# A nanobody against the histidine-rich face of a 4,5-dioxygenase

The surface this nanobody covers is a mix of strands, loops and helical segments on a 4,5-dioxygenase from Pseudomonadota. It is rich in histidine, with acidic, basic and nonpolar side chains alongside.

Target sequence: MTSSDIATITGWHAHVYFDASSRDAAWAFRETIERRFGASVQLGRFHERLVGPHPTWSYQIAFEPTQFADVVPWLVLHHGALDVFLHPNTGDELRDHRDAAAWIGRSYTLNLDALTP

Starting nanobody: EVQLVESGGGLVQPGGSLRLSCAASGFPFRRYGMSWVRQAPGKGLEWIGRINIGGRTNYNPSLKSLVTISRDNSKNTLYLQMNSLRAEDTATYYCAKSKLDLYGFDDDEDFFDYWGQGTTVTVSS

The predicted pose of the binder on its target:
Amino acid sequence: MTSSDIATITGWHAHVYFDASSRDAAWAFRETIERRFGASVQLGRFHERLVGPHPTWSYQIAFEPTQFADVVPWLVLHHGALDVFLHPNTGDELRDHRDAAAWIGRSYTLNLDALTP
Amino acid sequence: EVQLVESGGGLVQPGGSLRLSCAASGFPFRRYGMSWVRQAPGKGLEWIGRINIGGRTNYNPSLKSLVTISRDNSKNTLYLQMNSLRAEDTATYYCAKSKLDLYGFDDDEDFFDYWGQGTTVTVSS
Repeated sequence: MTSSDIATITGWHAHVYFDASSRDAAWAFRETIERRFGASVQLGRFHERLVGPHPTWSYQIAFEPTQFADVVPWLVLHHGALDVFLHPNTGDELRDHRDAAAWIGRSYTLNLDALTP
Repeated sequence: EVQLVESGGGLVQPGGSLRLSCAASGFPFRRYGMSWVRQAPGKGLEWIGRINIGGRTNYNPSLKSLVTISRDNSKNTLYLQMNSLRAEDTATYYCAKSKLDLYGFDDDEDFFDYWGQGTTVTVSS
């Protein structure tokens, strides 16, 4: 068994990126996600500041692998002008953000130094 | 039912070392960040540090040189190694489960939904 096996994925994070000019759209999108998915996802705090490796303001959507086929296609179709950083959770934090990154919309350069102890 | 059971507390001399354990059950342990918090007699809660699902740790700066947090996902167990203990480290030590499934970068990741009963550490000669 290799460390890249799909079975190592215990969950997914999608990070919705925004800034001051898109703040209201990002908040409205967050409310739509909450209504659409409810308890099927966990919504993180609405960060109007830089956190972790994320190069702009963001909030997190966490979901289980069994929800992937419902959540990800919906984000692809409804993200509008907001950009979304998607990565698996495998227990290897640097690889998950650097090597297993997926983007819905534009991609960004992550602040990967935040992931090195 | 979520359970967190701390152990390994006791009496230790100043300058000594102690390793605390937290046995977790009733939830998918490897999917959540975990934290240690302590409360000295007559004082408020003091956050010690956390370890995220990828093993990355963040510590209270005042305690960083004295503590090491680790986890063993195969045993559903969280650990706190403490070294060079002082009388002021006398406290009840609690483990806590993060509310959200996060890698753990900021203030929201300090919100806990479950706590253990605690284990008491006494540092005295």

Residues are numbered sequentially along each chain, not by an antibody scheme, and CDR1, CDR2 and CDR3 are the nanobody's three variable loops. All structures and changes in binding here come from computation, not experiment. Each candidate is made from the current lead, the best design so far, and is compared with it.

## The middle of CDR3

The first candidate puts histidine in place of Tyr103 in CDR3, and the modelled interface deteriorates. Histidine keeps an aromatic ring but is shorter and lacks the hydroxyl. Neither design can be placed reliably on the target, so contacts cannot explain the difference. The starting nanobody remains the current lead.

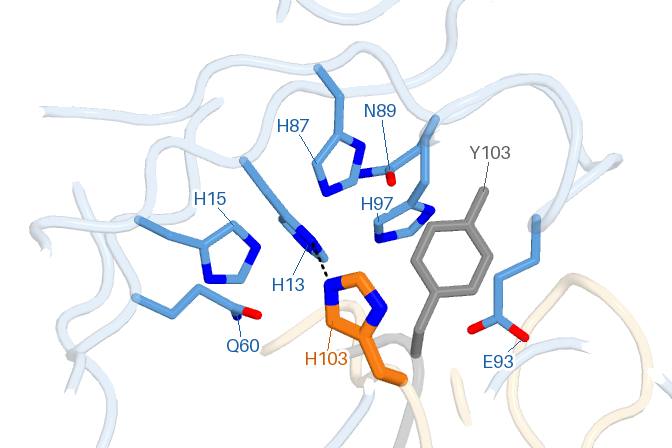
Histidine (orange) in place of Tyr103 (gray), with target residues in blue, including His87, Asn89, Glu93 and His97. In every panel, a dashed line is a polar contact in that particular model; the text follows the consensus of the predictions, so the two can differ.

Two CDR3 swaps come together, glycine in place of Leu102 and aspartate in place of Phe111, and the modelled interface improves. The nanobody now takes a well-defined position. Gly102 just grazes target His13 and Asn89, both on strands, while Asp111 forms a salt bridge with Arg45 on a target loop. Removing the leucine may relieve crowding, and the new negative charge suits an arginine, but their contributions cannot be separated. Both swaps are carried forward.

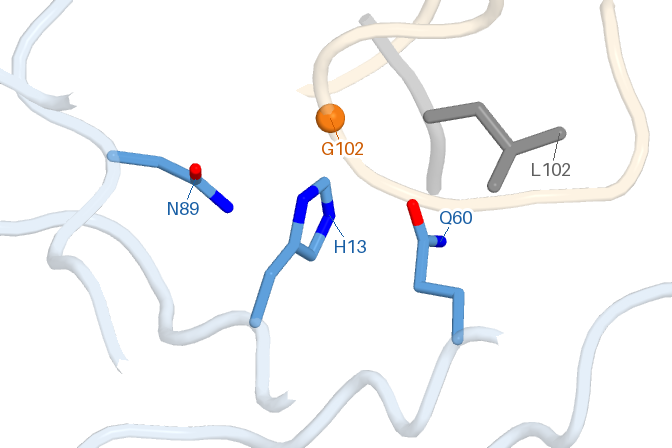
Glycine in place of Leu102, with target His13, Gln60 and Asn89.

With serine in place of Tyr103, the modelled interface deteriorates sharply. In the current lead, this tyrosine lies against target His87, Asn89, Gly91, Glu93, Asp96 and His97. It also hydrogen-bonds to Asp96 and to the target backbone at Gly91 and Asp92. Serine offers a hydroxyl too, but probably cannot reach those partners or fill the ring's space, and the model no longer settles on a binding position.

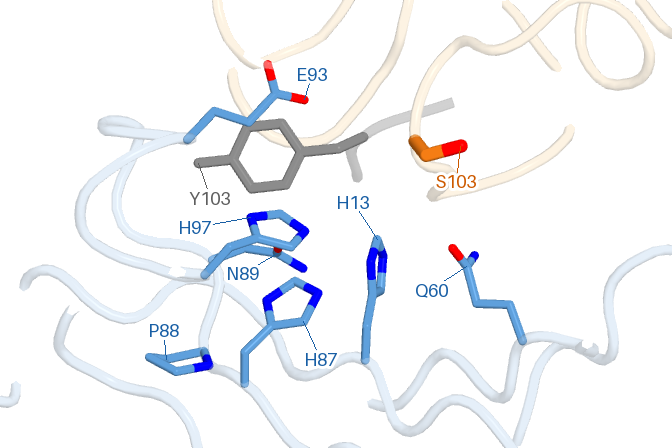
Serine in place of Tyr103, with target His87, Asn89, Glu93 and His97.

The next candidate has asparagine in place of both Tyr103 and its CDR3 neighbour Phe105. The modelled interface deteriorates greatly, leaving no dependable arrangement of the two proteins. Phe105 normally rests against the target loop at Gly52 and Pro53 and against target Leu115. Small polar amides seem poor substitutes for broad rings, though the loss cannot be divided between the swaps. Neither is kept.

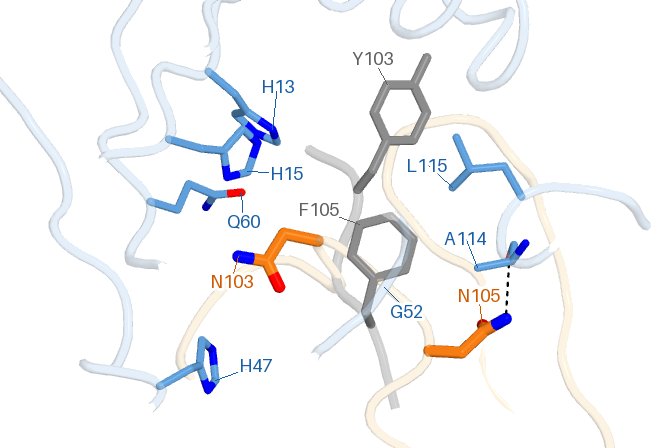
Asparagine in place of Tyr103 and Phe105, with target His13, His15, Gly52, Gln60 and Leu115.

## CDR2, CDR3 and the target's acidic helix

Tyrosine in place of Arg56, in CDR2, makes the modelled interface deteriorate severely. The arginine forms a salt bridge with target Glu93 and lies against both that residue and Leu115, each in a helical segment. A long, flexible stem with a charged tip suits this mix of nonpolar and acidic neighbours. Tyrosine has neither the charge nor the flexibility, which may be why the nanobody's placement becomes uncertain.

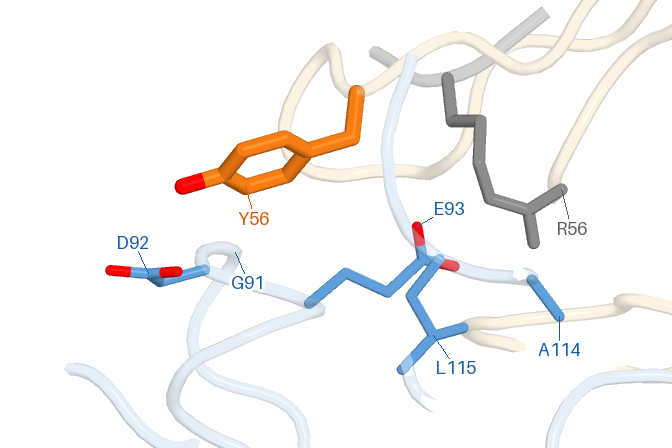
Tyrosine in place of Arg56, with target Asp92, Glu93, Ala114 and Leu115.

Back in CDR3, lysine goes in place of Tyr103, and the modelled interface deteriorates by a wide margin. A positive charge might look attractive beside target Glu93 and Asp96, yet no credible complex emerges. Charge alone apparently cannot replace the tyrosine's flat packing surface and hydrogen bonds.

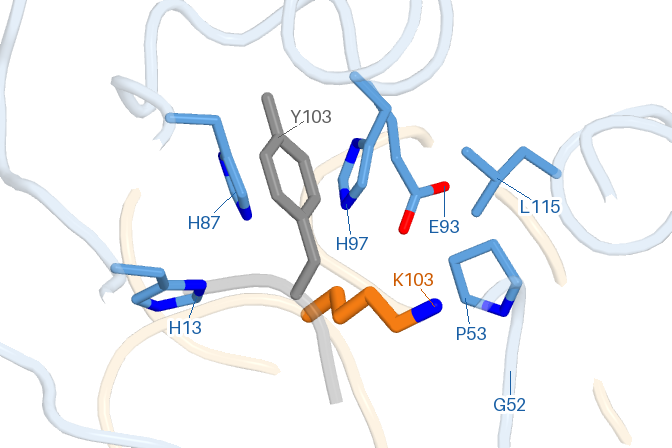
Lysine in place of Tyr103, with target His87, Glu93 and His97.

When lysine stands in place of Asn52 in CDR2, the modelled interface deteriorates. The asparagine's hydrogen bond to target Glu93 becomes a salt bridge, which in isolation looks like a gain. However, nanobody Arg56 stops packing against Glu93, and nanobody Asp106 loses its salt bridge with target Arg49. The longer side chain seems to disturb more than it adds, so Asn52 stays.

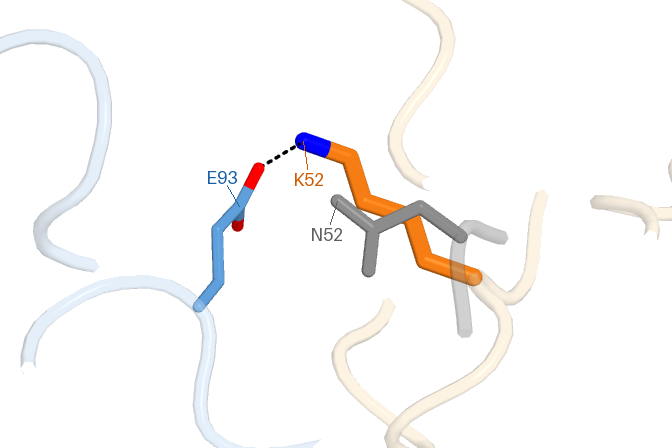
Lysine in place of Asn52, with target Glu93.

## Across the three binding loops

This candidate combines glutamine in place of Arg31, in CDR1, with arginine in place of Phe105. The modelled interface deteriorates steeply. In the current lead, Arg31 touches target Thr10, hydrogen-bonds to its backbone and forms a salt bridge with target Glu64. Glutamine gives up that charge, while the other swap brings a charge to the largely nonpolar patch of target Gly52, Pro53 and Leu115. Either could account for the loss of a defined binding position, and both are dropped.

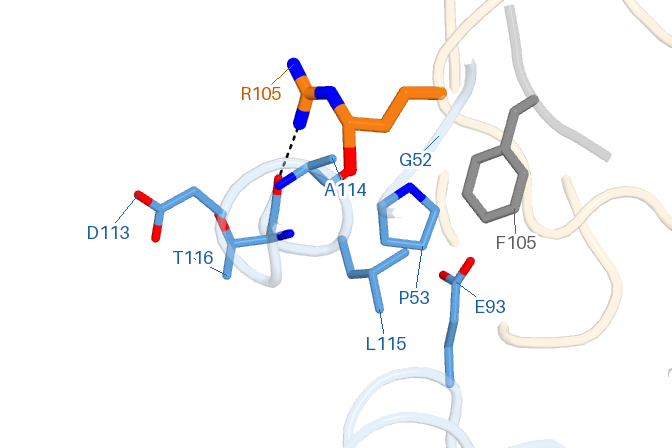
Arginine in place of Phe105, with target Gly52, Pro53, Glu93 and Leu115.

Isoleucine in place of Arg56 brings a large deterioration in the modelled interface, and the nanobody's position is unresolved. A hydrophobic side chain could in principle suit target Leu115. This short, branched one has nothing polar to offer target Glu93, however, which is a likely reason for the result.

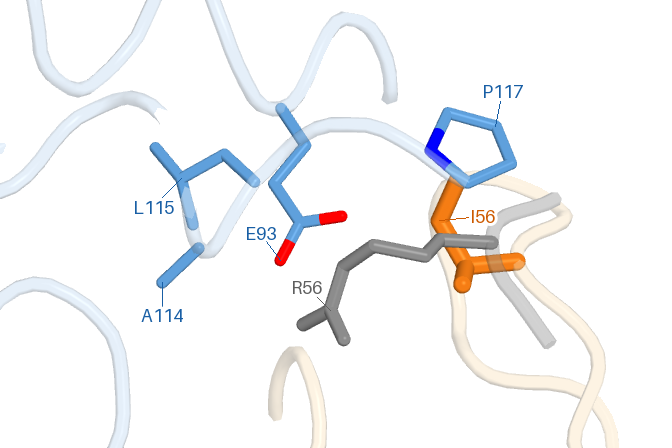
Isoleucine in place of Arg56, with target Glu93, Ala114 and Leu115.

With arginine in place of Tyr103, the modelled interface again deteriorates heavily, with no trustworthy structure to inspect. Arginine has a flat end and can donate hydrogen bonds, but it cannot stand in for tyrosine here. The site around target His87, Asp96 and His97 appears to need the particular shape of a ring tipped by a hydroxyl.

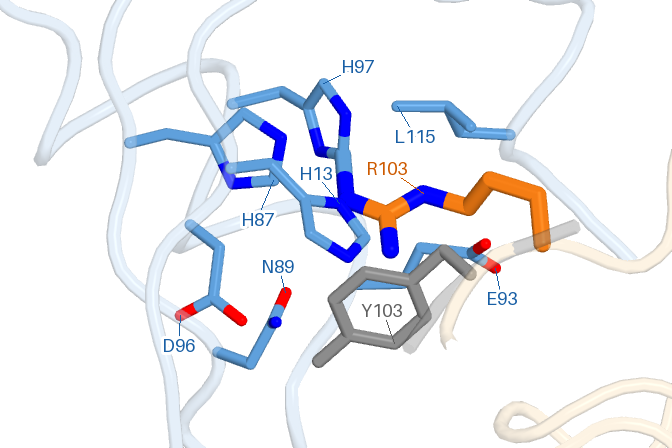
Arginine in place of Tyr103, with target His87, Asn89, Glu93, Asp96 and His97.

Asparagine in place of Tyr32, in CDR1, is paired with serine in place of Asp101, in CDR3. The modelled interface improves. Position 32 has no lasting contact with the target before or after. Position 101 keeps the hydrogen bonds from its backbone to target His13 and Gln42, and serine adds a side-chain bond to Gln42, although nanobody Arg56 loses its packing against target Glu93. The new bond or the removal of a charge may help, but an indirect effect of Asn32 cannot be excluded. Both swaps enter the current lead.

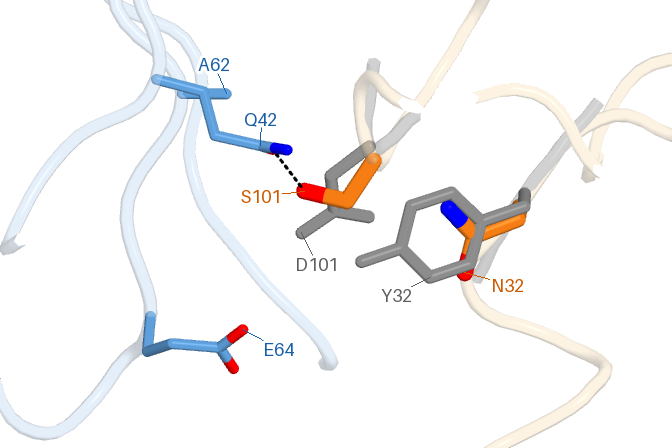
Serine in place of Asp101 and asparagine in place of Tyr32, with target Gln42, Ala62 and Glu64.

## Around the target's histidines

Tyrosine goes in place of Phe105, and the modelled interface improves. The ring still meets target Gly52, Pro53 and Leu115, and now also reaches His15 and His54 and hydrogen-bonds to His97. The swap adds only a hydroxyl, which seems to make use of nearby polar groups while preserving the packing. Tyr105 is carried forward.

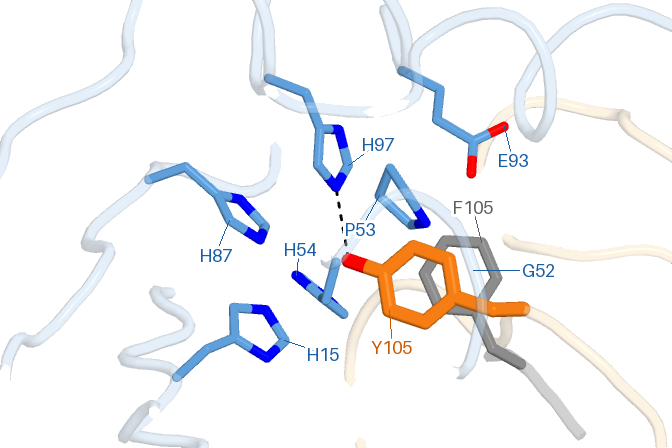
Tyrosine in place of Phe105, with target His15, Gly52, Pro53, His54 and His97.

Proline in place of Gly102 causes the modelled interface to deteriorate drastically. Glycine only brushes target His13 and Asn89, so its contacts hardly explain why the model can no longer position the nanobody. Proline adds bulk and restricts the backbone, and either might distort CDR3 right beside Tyr103. A residue can matter greatly while touching very little.

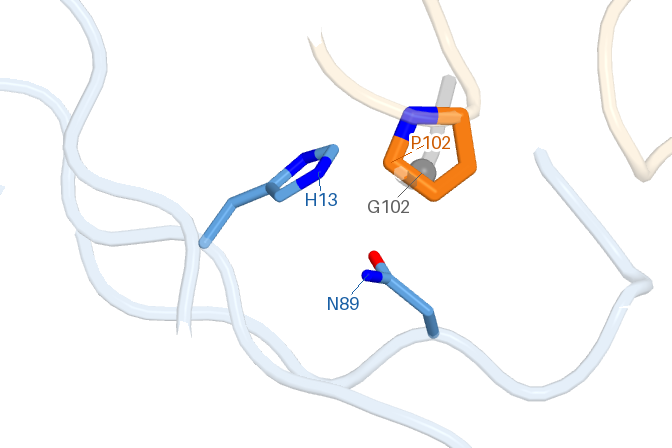
Proline in place of Gly102, with target His13 and Asn89.

In CDR2, serine takes the place of Arg56, and the modelled interface deteriorates. A hydrogen bond to target Glu93 replaces the salt bridge, and the contact with target Leu115 disappears. Elsewhere, nanobody Leu100 gains packing against target Leu43 and Gly44, but Tyr105 loses its bond to target His97. Unlike tyrosine and isoleucine in an earlier lead, serine leaves a defined complex, perhaps because it is small and can still engage Glu93. Arg56 stays.

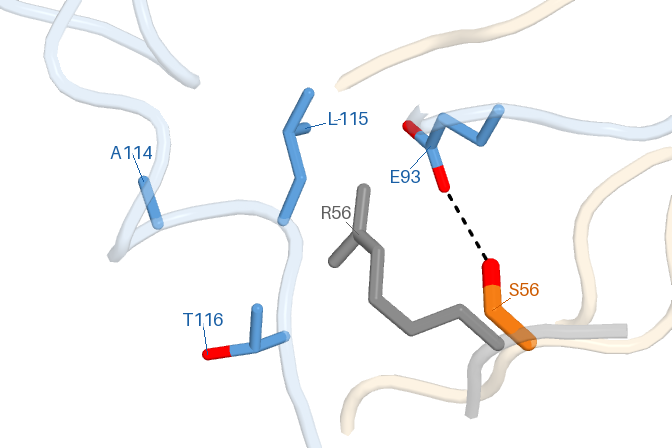
Serine in place of Arg56, with target Glu93, Ala114 and Leu115.

With glutamate in place of Gly102, the modelled interface deteriorates sharply, and no reliable placement remains. Where glycine skims target His13 and Asn89, a long, charged side chain would probably crowd the target's strands. Limited room would also fit the results with proline and, less directly, leucine.

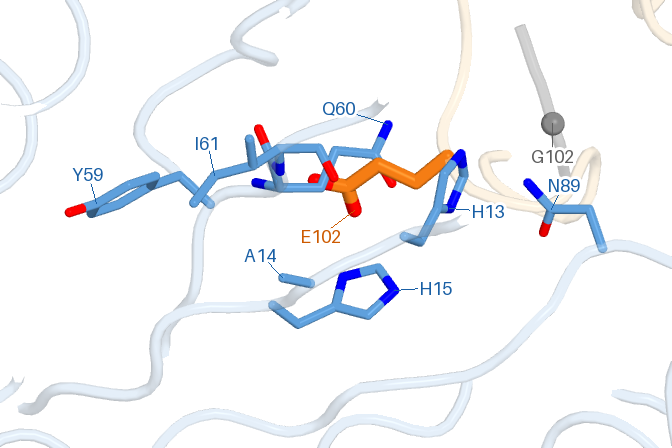
Glutamate in place of Gly102, laid onto the current lead's pose, with target His13, His15, Gln60 and Asn89.

## The flanks of CDR3

Aspartate in place of Glu109 leaves the modelled interface essentially unchanged. The glutamate makes only glancing contact with target Arg45, and the shorter aspartate keeps the charge but has no persistent partner. Little seems to depend on side-chain length here, and the current lead retains Glu109.

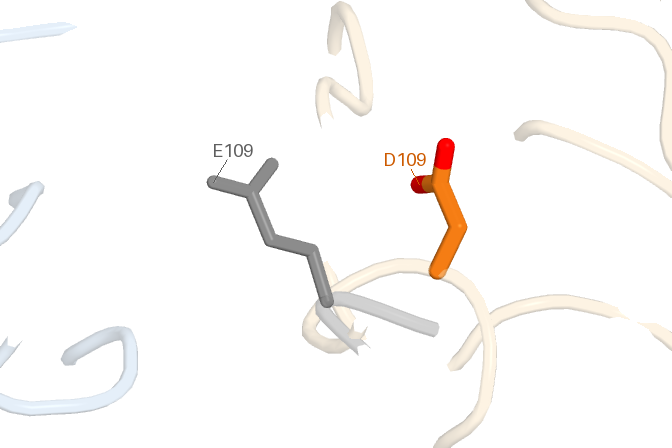
Aspartate in place of Glu109, with the earlier nanobody laid onto the new pose and no target residue near enough to draw.

Alanine goes in place of Ser101, and the modelled interface improves. The serine's side-chain bond to target Gln42 is gone, but the backbone bonds to target His13 and Gln42 remain. Nanobody Arg56 gains a hydrogen bond to the backbone of target Ala114, while target Gln60 gains a bond with the backbone of Tyr103 and packing from Tyr105. In exchange, nanobody Ile53 leaves target Asn89, and Tyr105 leaves target His15 and Pro53. The hydroxyl appears dispensable, and removing it may let the loops settle more favourably. Ala101 is kept.

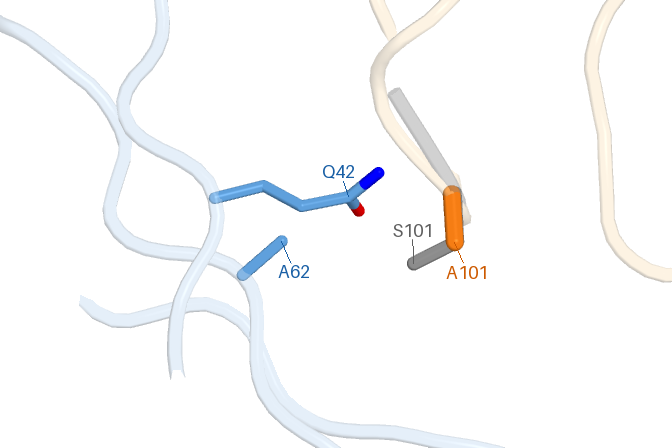
Alanine in place of Ser101, with target Gln42 and Ala62.

## The whole interface

The best design overall differs from the start by Asn32, Ala101, Gly102, Tyr105 and Asp111. Its modelled interface is greatly improved and is predicted with confidence.

Final nanobody: EVQLVESGGGLVQPGGSLRLSCAASGFPFRRNGMSWVRQAPGKGLEWIGRINIGGRTNYNPSLKSLVTISRDNSKNTLYLQMNSLRAEDTATYYCAKSKLAGYGYDDDEDDFDYWGQGTTVTVSS

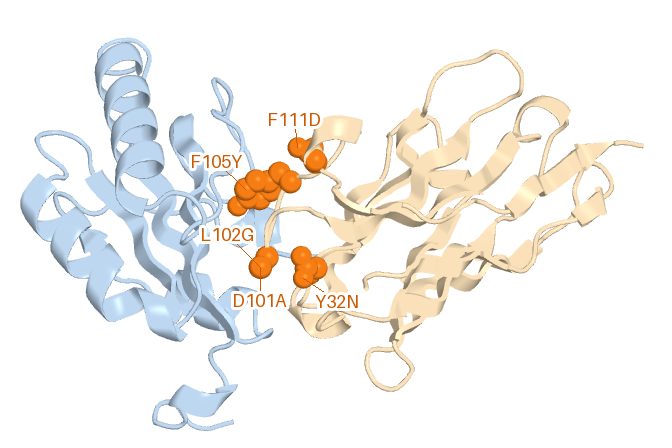
The final complex, with the target pale blue, the nanobody pale orange and the side chains that differ from the start as orange spheres.

The predictions favor an interface built around two CDR3 tyrosines. Tyr103 fits among target residues from His87 to His97, bonding to Asp96 and the nearby backbone, and every candidate that replaces it fares worse. Position 105 does better with tyrosine than phenylalanine. In the final model it lies against target Val51, Gly52, His54 and Gln60, with its hydrogen bond now going to His54.

Just before these rings, the predictions favor small residues: alanine at 101, where the backbone does the bonding, and glycine at 102. Alongside them, the backbone of Lys99 bonds to target Gln42, and Leu100 supplies nonpolar packing against target Gln42, Gln60 and Ala62.

Around this centre, complementary polar groups are favored. Nanobody Arg56 and the neutral Asn52 engage target Glu93, while Asp107 pairs with target Arg45 and Arg49, and Asp111 with Arg45. In CDR1, Arg31 rests on target Thr10. The models argue against giving up either aromatic ring, putting a bulky or rigid residue at 102, removing the arginine at 56, or adding a positive charge at 52 or 103 simply because an acidic target residue is nearby.